User: The target is the dATP/dGTP diphosphohydrolase N-terminal domain-containing protein from Candidatus Campbellbacteria.

Target sequence: MERYQYARAVEKMMEAIPKEIGERKFHSEKHAYACSAEEKYAHCKYLLNNVLSLFDIGKKEKASRHLAFAQALLWTQSKFSIKELMEANMPDEAEFSEYK

Starting antibody Fv, with heavy (HC) and light (LC) chains each numbered sequentially: VH: QVQLVQSGAEVKKPGASVKVSCKASGYTKFNNSVNWVRQAPGQGLEWMGLIVPNDGEPNYAQKLQGRVTMTTDTSTSTAYMELRSLRSDDTAVYYCARQDHLHYLEYWGQGTLVTVSS VL: DIQMTQSPSSLSASVGDRVTITCKASQNIGNYLGWYQQKPGKAPKRLIYSASKLESGVPSRFSGSGSGTEFTLTISNLQPEDFATYYCQQIFGASFTFGQGTKLEIK

This is the structural model for those sequences.
Amino acid sequence: MERYQYARAVEKMMEAIPKEIGERKFHSEKHAYACSAEEKYAHCKYLLNNVLSLFDIGKKEKASRHLAFAQALLWTQSKFSIKELMEANMPDEAEFSEYK
Amino acid sequence: QVQLVQSGAEVKKPGASVKVSCKASGYTKFNNSVNWVRQAPGQGLEWMGLIVPNDGEPNYAQKLQGRVTMTTDTSTSTAYMELRSLRSDDTAVYYCARQDHLHYLEYWGQGTLVTVSS
Amino acid sequence: DIQMTQSPSSLSASVGDRVTITCKASQNIGNYLGWYQQKPGKAPKRLIYSASKLESGVPSRFSGSGSGTEFTLTISNLQPEDFATYYCQQIFGASFTFGQGTKLEIK
Repeated sequence: MERYQYARAVEKMMEAIPKEIGERKFHSEKHAYACSAEEKYAHCKYLLNNVLSLFDIGKKEKASRHLAFAQALLWTQSKFSIKELMEANMPDEAEFSEYK
Repeated sequence: QVQLVQSGAEVKKPGASVKVSCKASGYTKFNNSVNWVRQAPGQGLEWMGLIVPNDGEPNYAQKLQGRVTMTTDTSTSTAYMELRSLRSDDTAVYYCARQDHLHYLEYWGQGTLVTVSS
Repeated sequence: DIQMTQSPSSLSASVGDRVTITCKASQNIGNYLGWYQQKPGKAPKRLIYSASKLESGVPSRFSGSGSGTEFTLTISNLQPEDFATYYCQQIFGASFTFGQGTKLEIK
């Protein structure tokens, strides 16, 4: 993925997180069954907050892991279908129209 | 809520160094990049650089390369900016600002006045 | 570094007026531009991100437009609290440079 694809995906994922979700504790020691929806959303914010910064310093693999994990959490919270997540990561439509 | 609280005003002589602190509160993981921006009296905003916590190489404004050091201490959620070999034209208010997920400056500290005079 | 040039440098207007501030980039920066408001003695405050997107809690009388090299901040129906200095910032390049600012004063 190119930088613009990360930026677009990050923006779309962040917009799906309820506005009232604050900068709360991130609970790395808890299993998913013990995490509330609020905690999962807070973790999404944590992951998404530095995706572009990680990309820009050359840590593209870590940027991708952060984005993918946040996307999976949002999928489990019924914010996106698998199809919508795939589309959020796709190249611009102009690039796709070339293969019609 | 996220808040950024900076260290107090400083008066320095030319040739000295200054280190300004910026403590973040309202979250437990210090993962957003912190930018430093300065403003000389009656002048505009000047971007000085940024630091990405934990993974971070700092990125400095070209004109300040070699004179500035930006660091973080994630255990205390504190960012630091040190400016060395101070000159009178380094007199400014120094701001820390946390960048958001798209790199825009979302939360700003209150500013720290650094006065450099003989 | 990408240079950001704002115009005008200062502007006088009355309450109720519509004003326009422009920002030009020395190269194509896409939509990677923010607008900030600063009042005397205060830290700047984000108004607009991604060239045209309004920050939560910012009045709808503020709007941003443009892409590439030329950008506009428009303030409609000016209020007393809108008299401040406005800055654009690009976040496309390696350095995140600001425009020189536009001071909006009451007539």

Model: All structures and outcomes here come from computation, not from laboratory measurement.

User: What does HC Asp55 to Met do?

Model: It ranks worse than the starting design, which remains the parent sequence. Neither antibody is placed reliably on the target, so contacts cannot explain this CDR-H2 result.

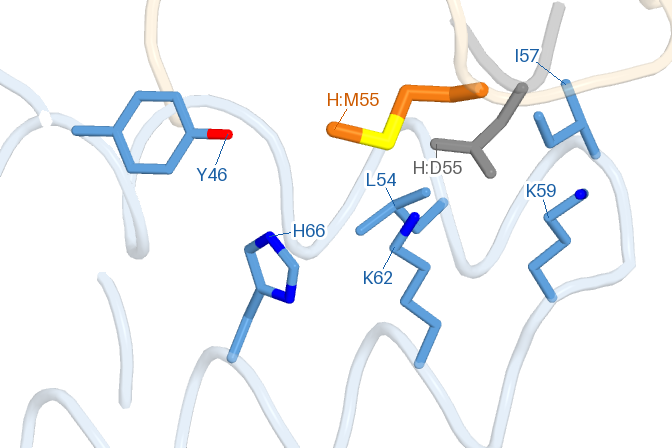
HC Asp55 (gray) to Met (orange), with target residues including Leu54, Ile57, Lys59 and Lys62 in blue. Dashes in these pictures mark polar contacts in a single prediction; some don't hold up in repeat predictions, and the text doesn't count them.

User: And LC Tyr32 to Phe?

Model: This mutant is predicted to bind better and becomes the parent sequence. The complex is now modelled with confidence, with Phe32 of CDR-L1 against target Ala7, Arg8 and Phe96. Dropping the hydroxyl may help the ring settle on their nonpolar surfaces.

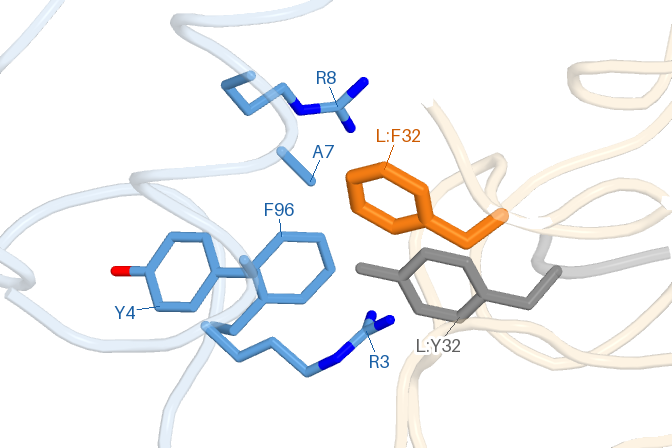
LC Tyr32 to Phe, with target Ala7, Arg8 and Phe96.

User: How does HC Ser33 to Thr fare?

Model: It ranks far worse. Ser33 in CDR-H1 hydrogen-bonds to target Ser53, whereas the mutant has no dependable binding orientation. Threonine keeps the hydroxyl, so its extra methyl group may be the obstacle.

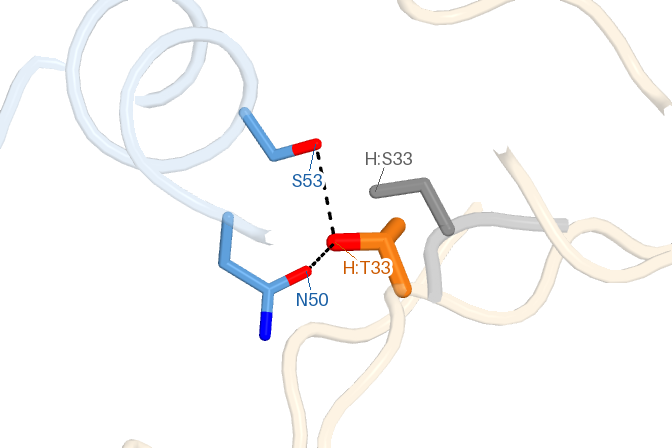
HC Ser33 to Thr, with target Asn50 and Ser53.

User: What about HC Asp55 to Tyr?

Model: It ranks about the same and is not kept. Aspartate forms salt bridges with target Lys59 and Lys62. Tyrosine instead lies against target Leu54, Ile57 and Lys59 and hydrogen-bonds to Lys62, so added packing seems to offset the lost charge pairing.

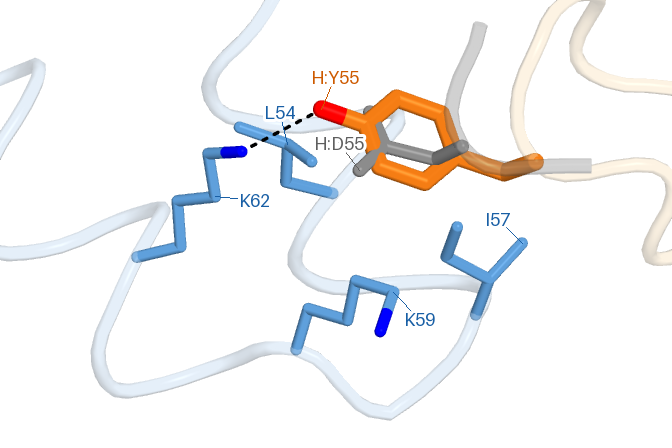
HC Asp55 to Tyr, with target Leu54, Ile57, Lys59 and Lys62.

User: What happens with LC Gly30 to Trp?

Model: This is expected to hurt badly. Gly30 in CDR-L1 only grazes target Arg8 and Phe96, and with tryptophan the antibody's placement becomes uncertain. The loop may lack room for so large a ring.

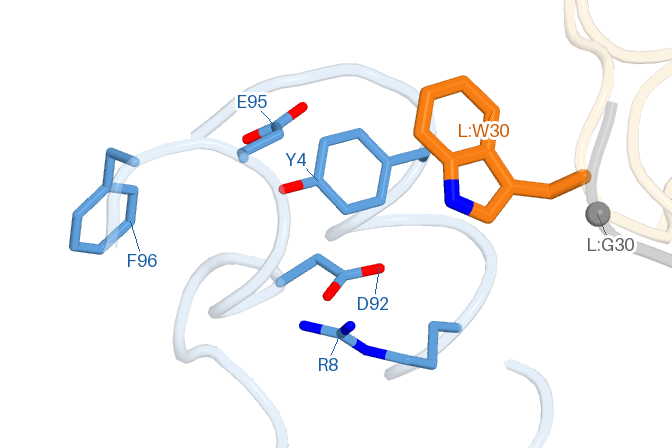
LC Gly30 to Trp, with target Tyr4, Arg8, Glu95 and Phe96.

User: And HC Ser33 to Tyr?

Model: The mutant is predicted to bind much more weakly. Serine's hydrogen bond to target Ser53 gives way to an unreliable model. As with threonine, the result suggests a tight space.

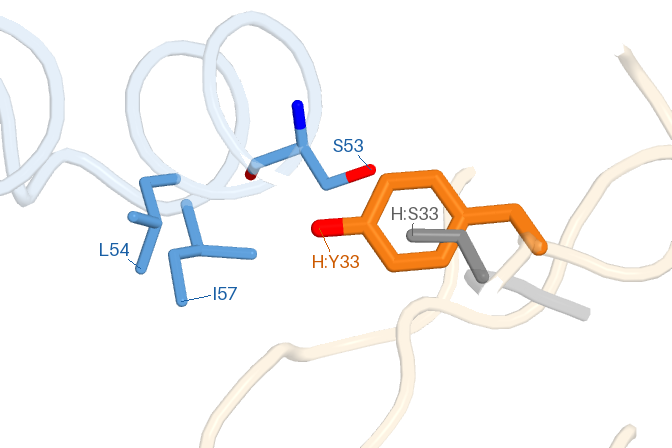
HC Ser33 to Tyr, with target Ser53, Leu54 and Ile57.

User: How about HC His103 to Tyr?

Model: It is far inferior by the score. His103 in CDR-H3 rests against target Leu52 and Asp56 and hydrogen-bonds to Arg3, Asp56 and the Ser53 backbone. No convincing arrangement emerges with tyrosine, perhaps because it is too long for this spot.

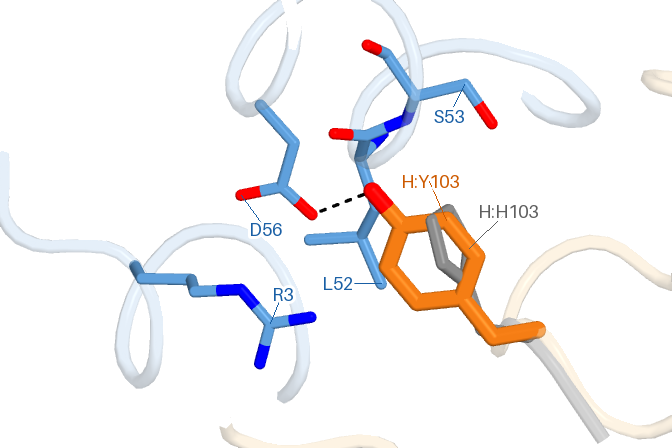
HC His103 to Tyr, with target Arg3, Leu52, Ser53 and Asp56.

User: What does LC Gly30 to Phe do?

Model: It ranks far below the parent sequence. Glycine sits lightly against target Arg8 and Phe96, while the mutant cannot be positioned with confidence. This echoes tryptophan and suggests that rigid aromatic groups fit poorly here.

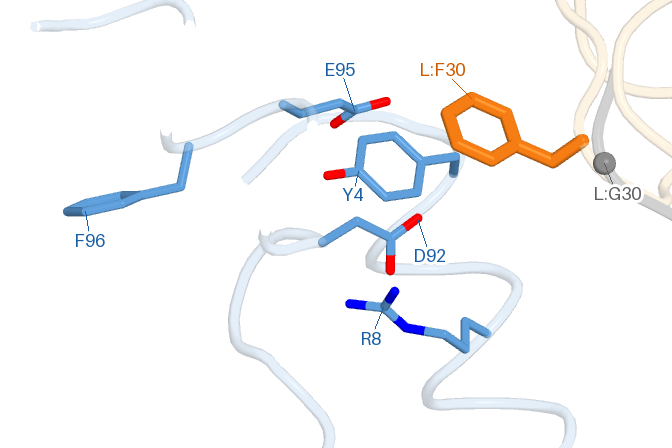
LC Gly30 to Phe, with target Tyr4, Arg8, Glu95 and Phe96.

User: And HC Asp55 to Glu?

Model: This mutant is predicted to bind more tightly and becomes the parent sequence. Glutamate keeps the salt bridges to target Lys59 and Lys62, and its packing shifts from Lys59 to Leu54, Ile57 and Lys62. The extra methylene probably lets it reach the hydrophobic patch, as tyrosine does, without giving up the charge.

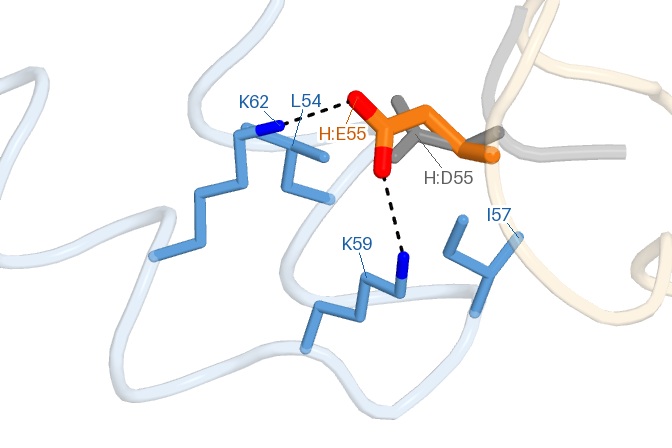
HC Asp55 to Glu, with target Leu54, Ile57, Lys59 and Lys62.

User: What about HC Gln99 to Glu?

Model: It is expected to hurt. Both residues hydrogen-bond from CDR-H3 to target Ser53, but their neighbours shift. HC Leu102 loses its packing with target Ala7, and HC His103 trades packing against target Asp56 for packing against Ser53 and a hydrogen bond to the Leu52 backbone. A charge with no salt bridge to the target may be costly here.

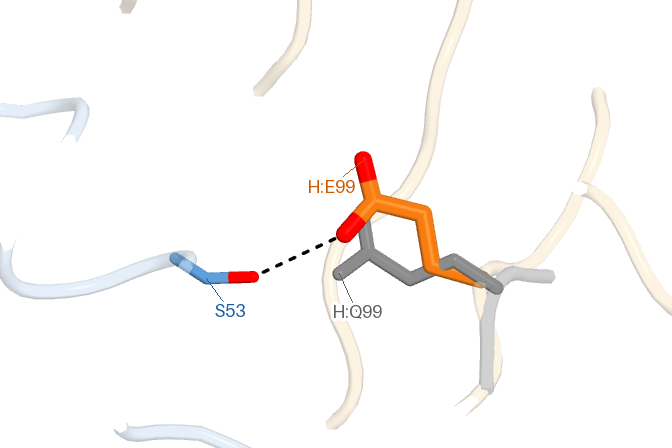
HC Gln99 to Glu, with target Ser53.

User: How does LC Phe32 to Trp fare?

Model: It is predicted to bind far worse. Phenylalanine nestles against target Ala7, Arg8 and Phe96, but tryptophan leaves the binding geometry unresolved. Its double ring is plausibly too large.

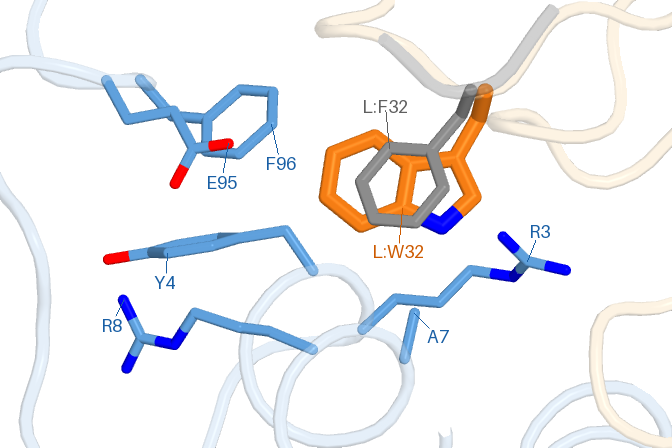
LC Phe32 to Trp, with target Tyr4, Ala7, Arg8 and Phe96.

User: And HC His103 to Gly?

Model: The ranking hardly moves, so the parent sequence stands. Histidine currently packs against target Leu52 and Asp56 and hydrogen-bonds to Ser53 and Asp56. Glycine merely brushes target Arg3, while the HC Leu102 backbone gains a hydrogen bond to that arginine. Despite its contacts, histidine apparently brings little net benefit.

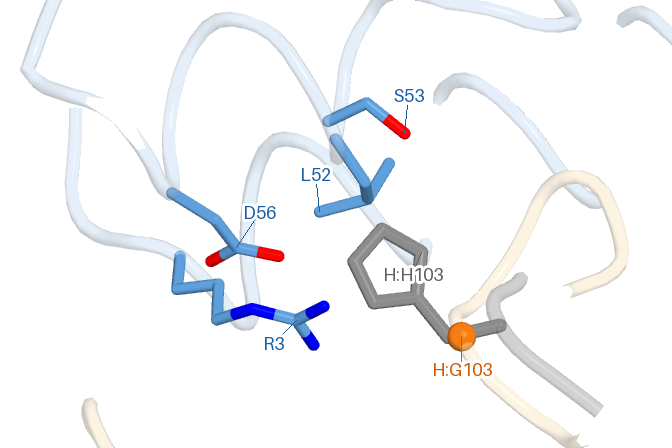
HC His103 to Gly, with target Arg3, Leu52, Ser53 and Asp56.

User: What happens with LC Asn31 to Phe?

Model: Much weaker binding is predicted. This CDR-L1 asparagine hydrogen-bonds to target Arg8, and the mutant yields no trustworthy complex. The lost polar group, the added bulk or both could be responsible.

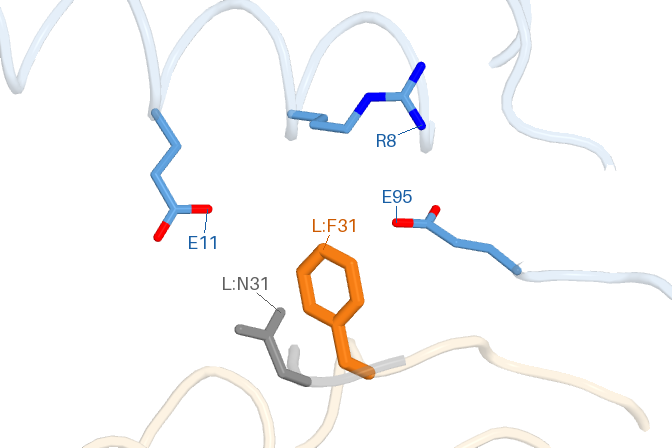
LC Asn31 to Phe, with target Arg8, Glu11 and Glu95.

User: How about HC His103 to Ser?

Model: It is far superior by the score and becomes the parent sequence. Serine exchanges histidine's contacts with target Leu52, Ser53 and Asp56 for a hydrogen bond to Arg3.

Elsewhere, HC Thr28 gains a hydrogen bond to the target Glu23 backbone, and HC Lys29 and Asn32 settle against target Tyr46 and Asn49, respectively. HC His101 loses its packing with target Asn49, as does HC Leu102 with target Ala7. A small polar residue may let the heavy chain seat better while offering a hydroxyl that glycine lacks.

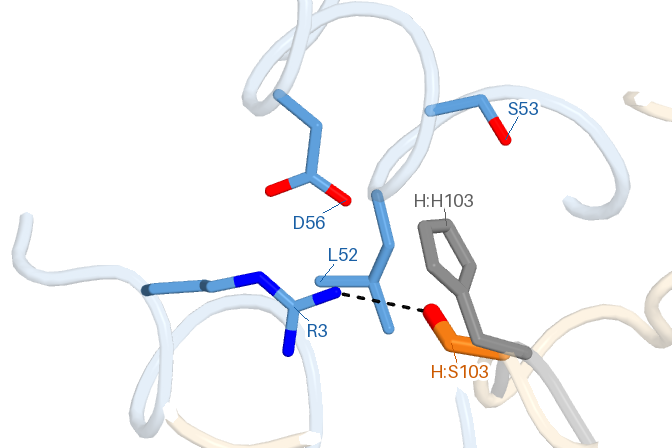
HC His103 to Ser, with target Arg3, Leu52, Ser53 and Asp56.

User: What does LC Phe32 to Tyr do in this background?

Model: The reversion ranks worse, so phenylalanine stays. It packs against target Tyr4, Ala7, Arg8 and Phe96, whereas tyrosine only skims Arg3, Tyr4 and Ala7. Hydrogen bonds elsewhere to target Glu23, Asn50 and Glu95 also disappear, suggesting that the hydroxyl disturbs the wider fit.

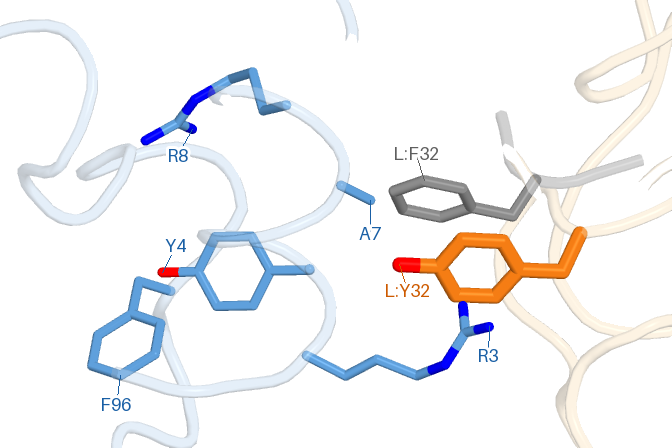
LC Phe32 to Tyr, with target Arg3, Tyr4, Ala7, Arg8 and Phe96.

User: And LC Gly30 to Leu?

Model: It is predicted to bind about equally well and is not adopted. Glycine's faint contact with target Glu95 and Phe96 is replaced by packing against Tyr4 and Tyr99. However, LC Asn28 and Phe32 stop packing against target Phe96, and LC Phe96 against target Arg3. The gains and losses appear to cancel.

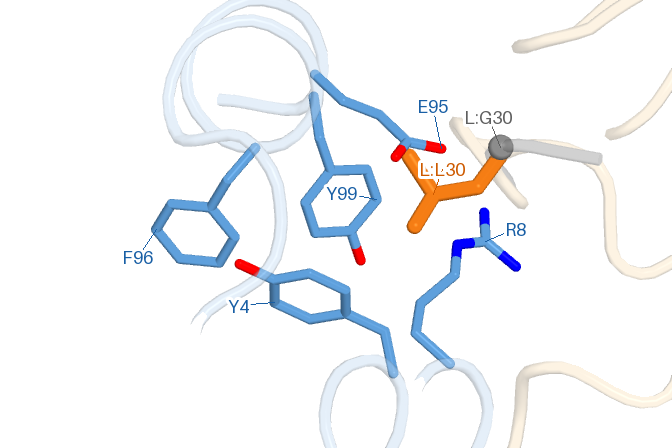
LC Gly30 to Leu, with target Tyr4, Glu95, Phe96 and Tyr99.

User: What about HC Thr28 to Ile?

Model: This CDR-H1 mutation is expected neither to help nor to hurt, and threonine stays. Isoleucine loses the hydrogen bond to the target Glu23 backbone and hardly touches that residue. HC Lys29 loses packing with target Tyr46, while HC His101 regains it with target Asn49. The hydrogen bond seems dispensable.

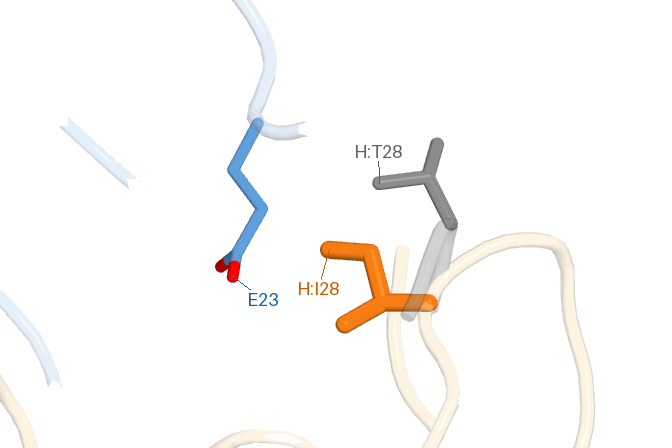
HC Thr28 to Ile, with target Glu23.

User: How does LC Gln27 to Arg fare?

Model: It ranks roughly level with the parent sequence and is not kept. Glutamine in CDR-L1 scarcely reaches target Tyr99, while arginine hydrogen-bonds to it and forms a salt bridge with Glu98. Heavy-chain shifts may offset this: HC Asn31 and His101 gain contacts with target Glu23 and Asn49, but HC Thr28, Lys29 and Asn32 lose theirs with target Glu23, Tyr46 and Asn49.

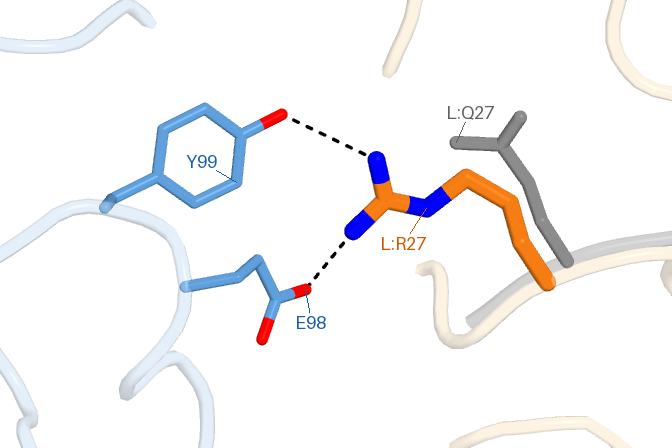
LC Gln27 to Arg, with target Glu98 and Tyr99.

User: Which design ranks best overall?

Model: The one combining LC Tyr32 to Phe, HC Asp55 to Glu and HC His103 to Ser. It ranks far better than the start, and its interface is predicted with confidence.

Its sequence is: VH: QVQLVQSGAEVKKPGASVKVSCKASGYTKFNNSVNWVRQAPGQGLEWMGLIVPNEGEPNYAQKLQGRVTMTTDTSTSTAYMELRSLRSDDTAVYYCARQDHLSYLEYWGQGTLVTVSS VL: DIQMTQSPSSLSASVGDRVTITCKASQNIGNFLGWYQQKPGKAPKRLIYSASKLESGVPSRFSGSGSGTEFTLTISNLQPEDFATYYCQQIFGASFTFGQGTKLEIK

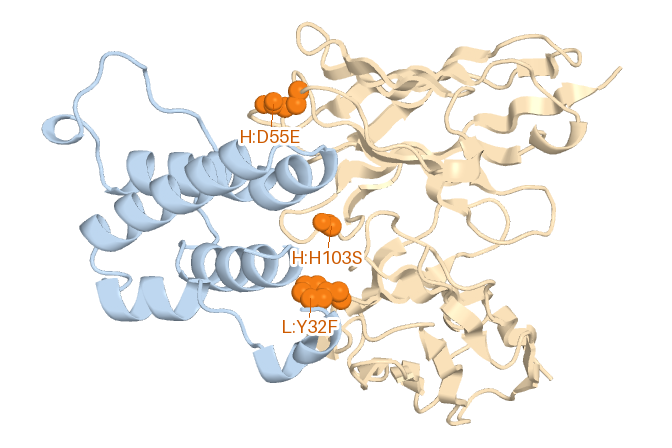
The final complex, with the target pale blue, the binder pale orange and side chains that differ from the start as orange spheres.

User: What does this target want from a binder?

Model: The predictions favor a plain phenyl ring at LC 32, against target Tyr4, Ala7, Arg8 and Phe96. At HC 55 they favor an acid long enough to pair with target Lys59 and Lys62 while touching Leu54 and Ile57. At HC 103 they favor a small hydroxyl side chain that hydrogen-bonds to target Arg3.

They also favor keeping neutral hydrogen-bond partners: HC Ser33 and Gln99 for target Ser53, and LC Asn31 for target Arg8. HC Val52 and His101 add packing, and LC Lys53 pairs with target Glu11 and Glu15, though no mutant tests these positions.

They disfavor aromatic replacements at LC 30, LC 31 and HC 103, tyrosine or tryptophan at LC 32, extra bulk at HC 33 and a negative charge at HC 99. New contacts alone, as at LC 27 and LC 30, need not improve predicted binding when others are lost elsewhere.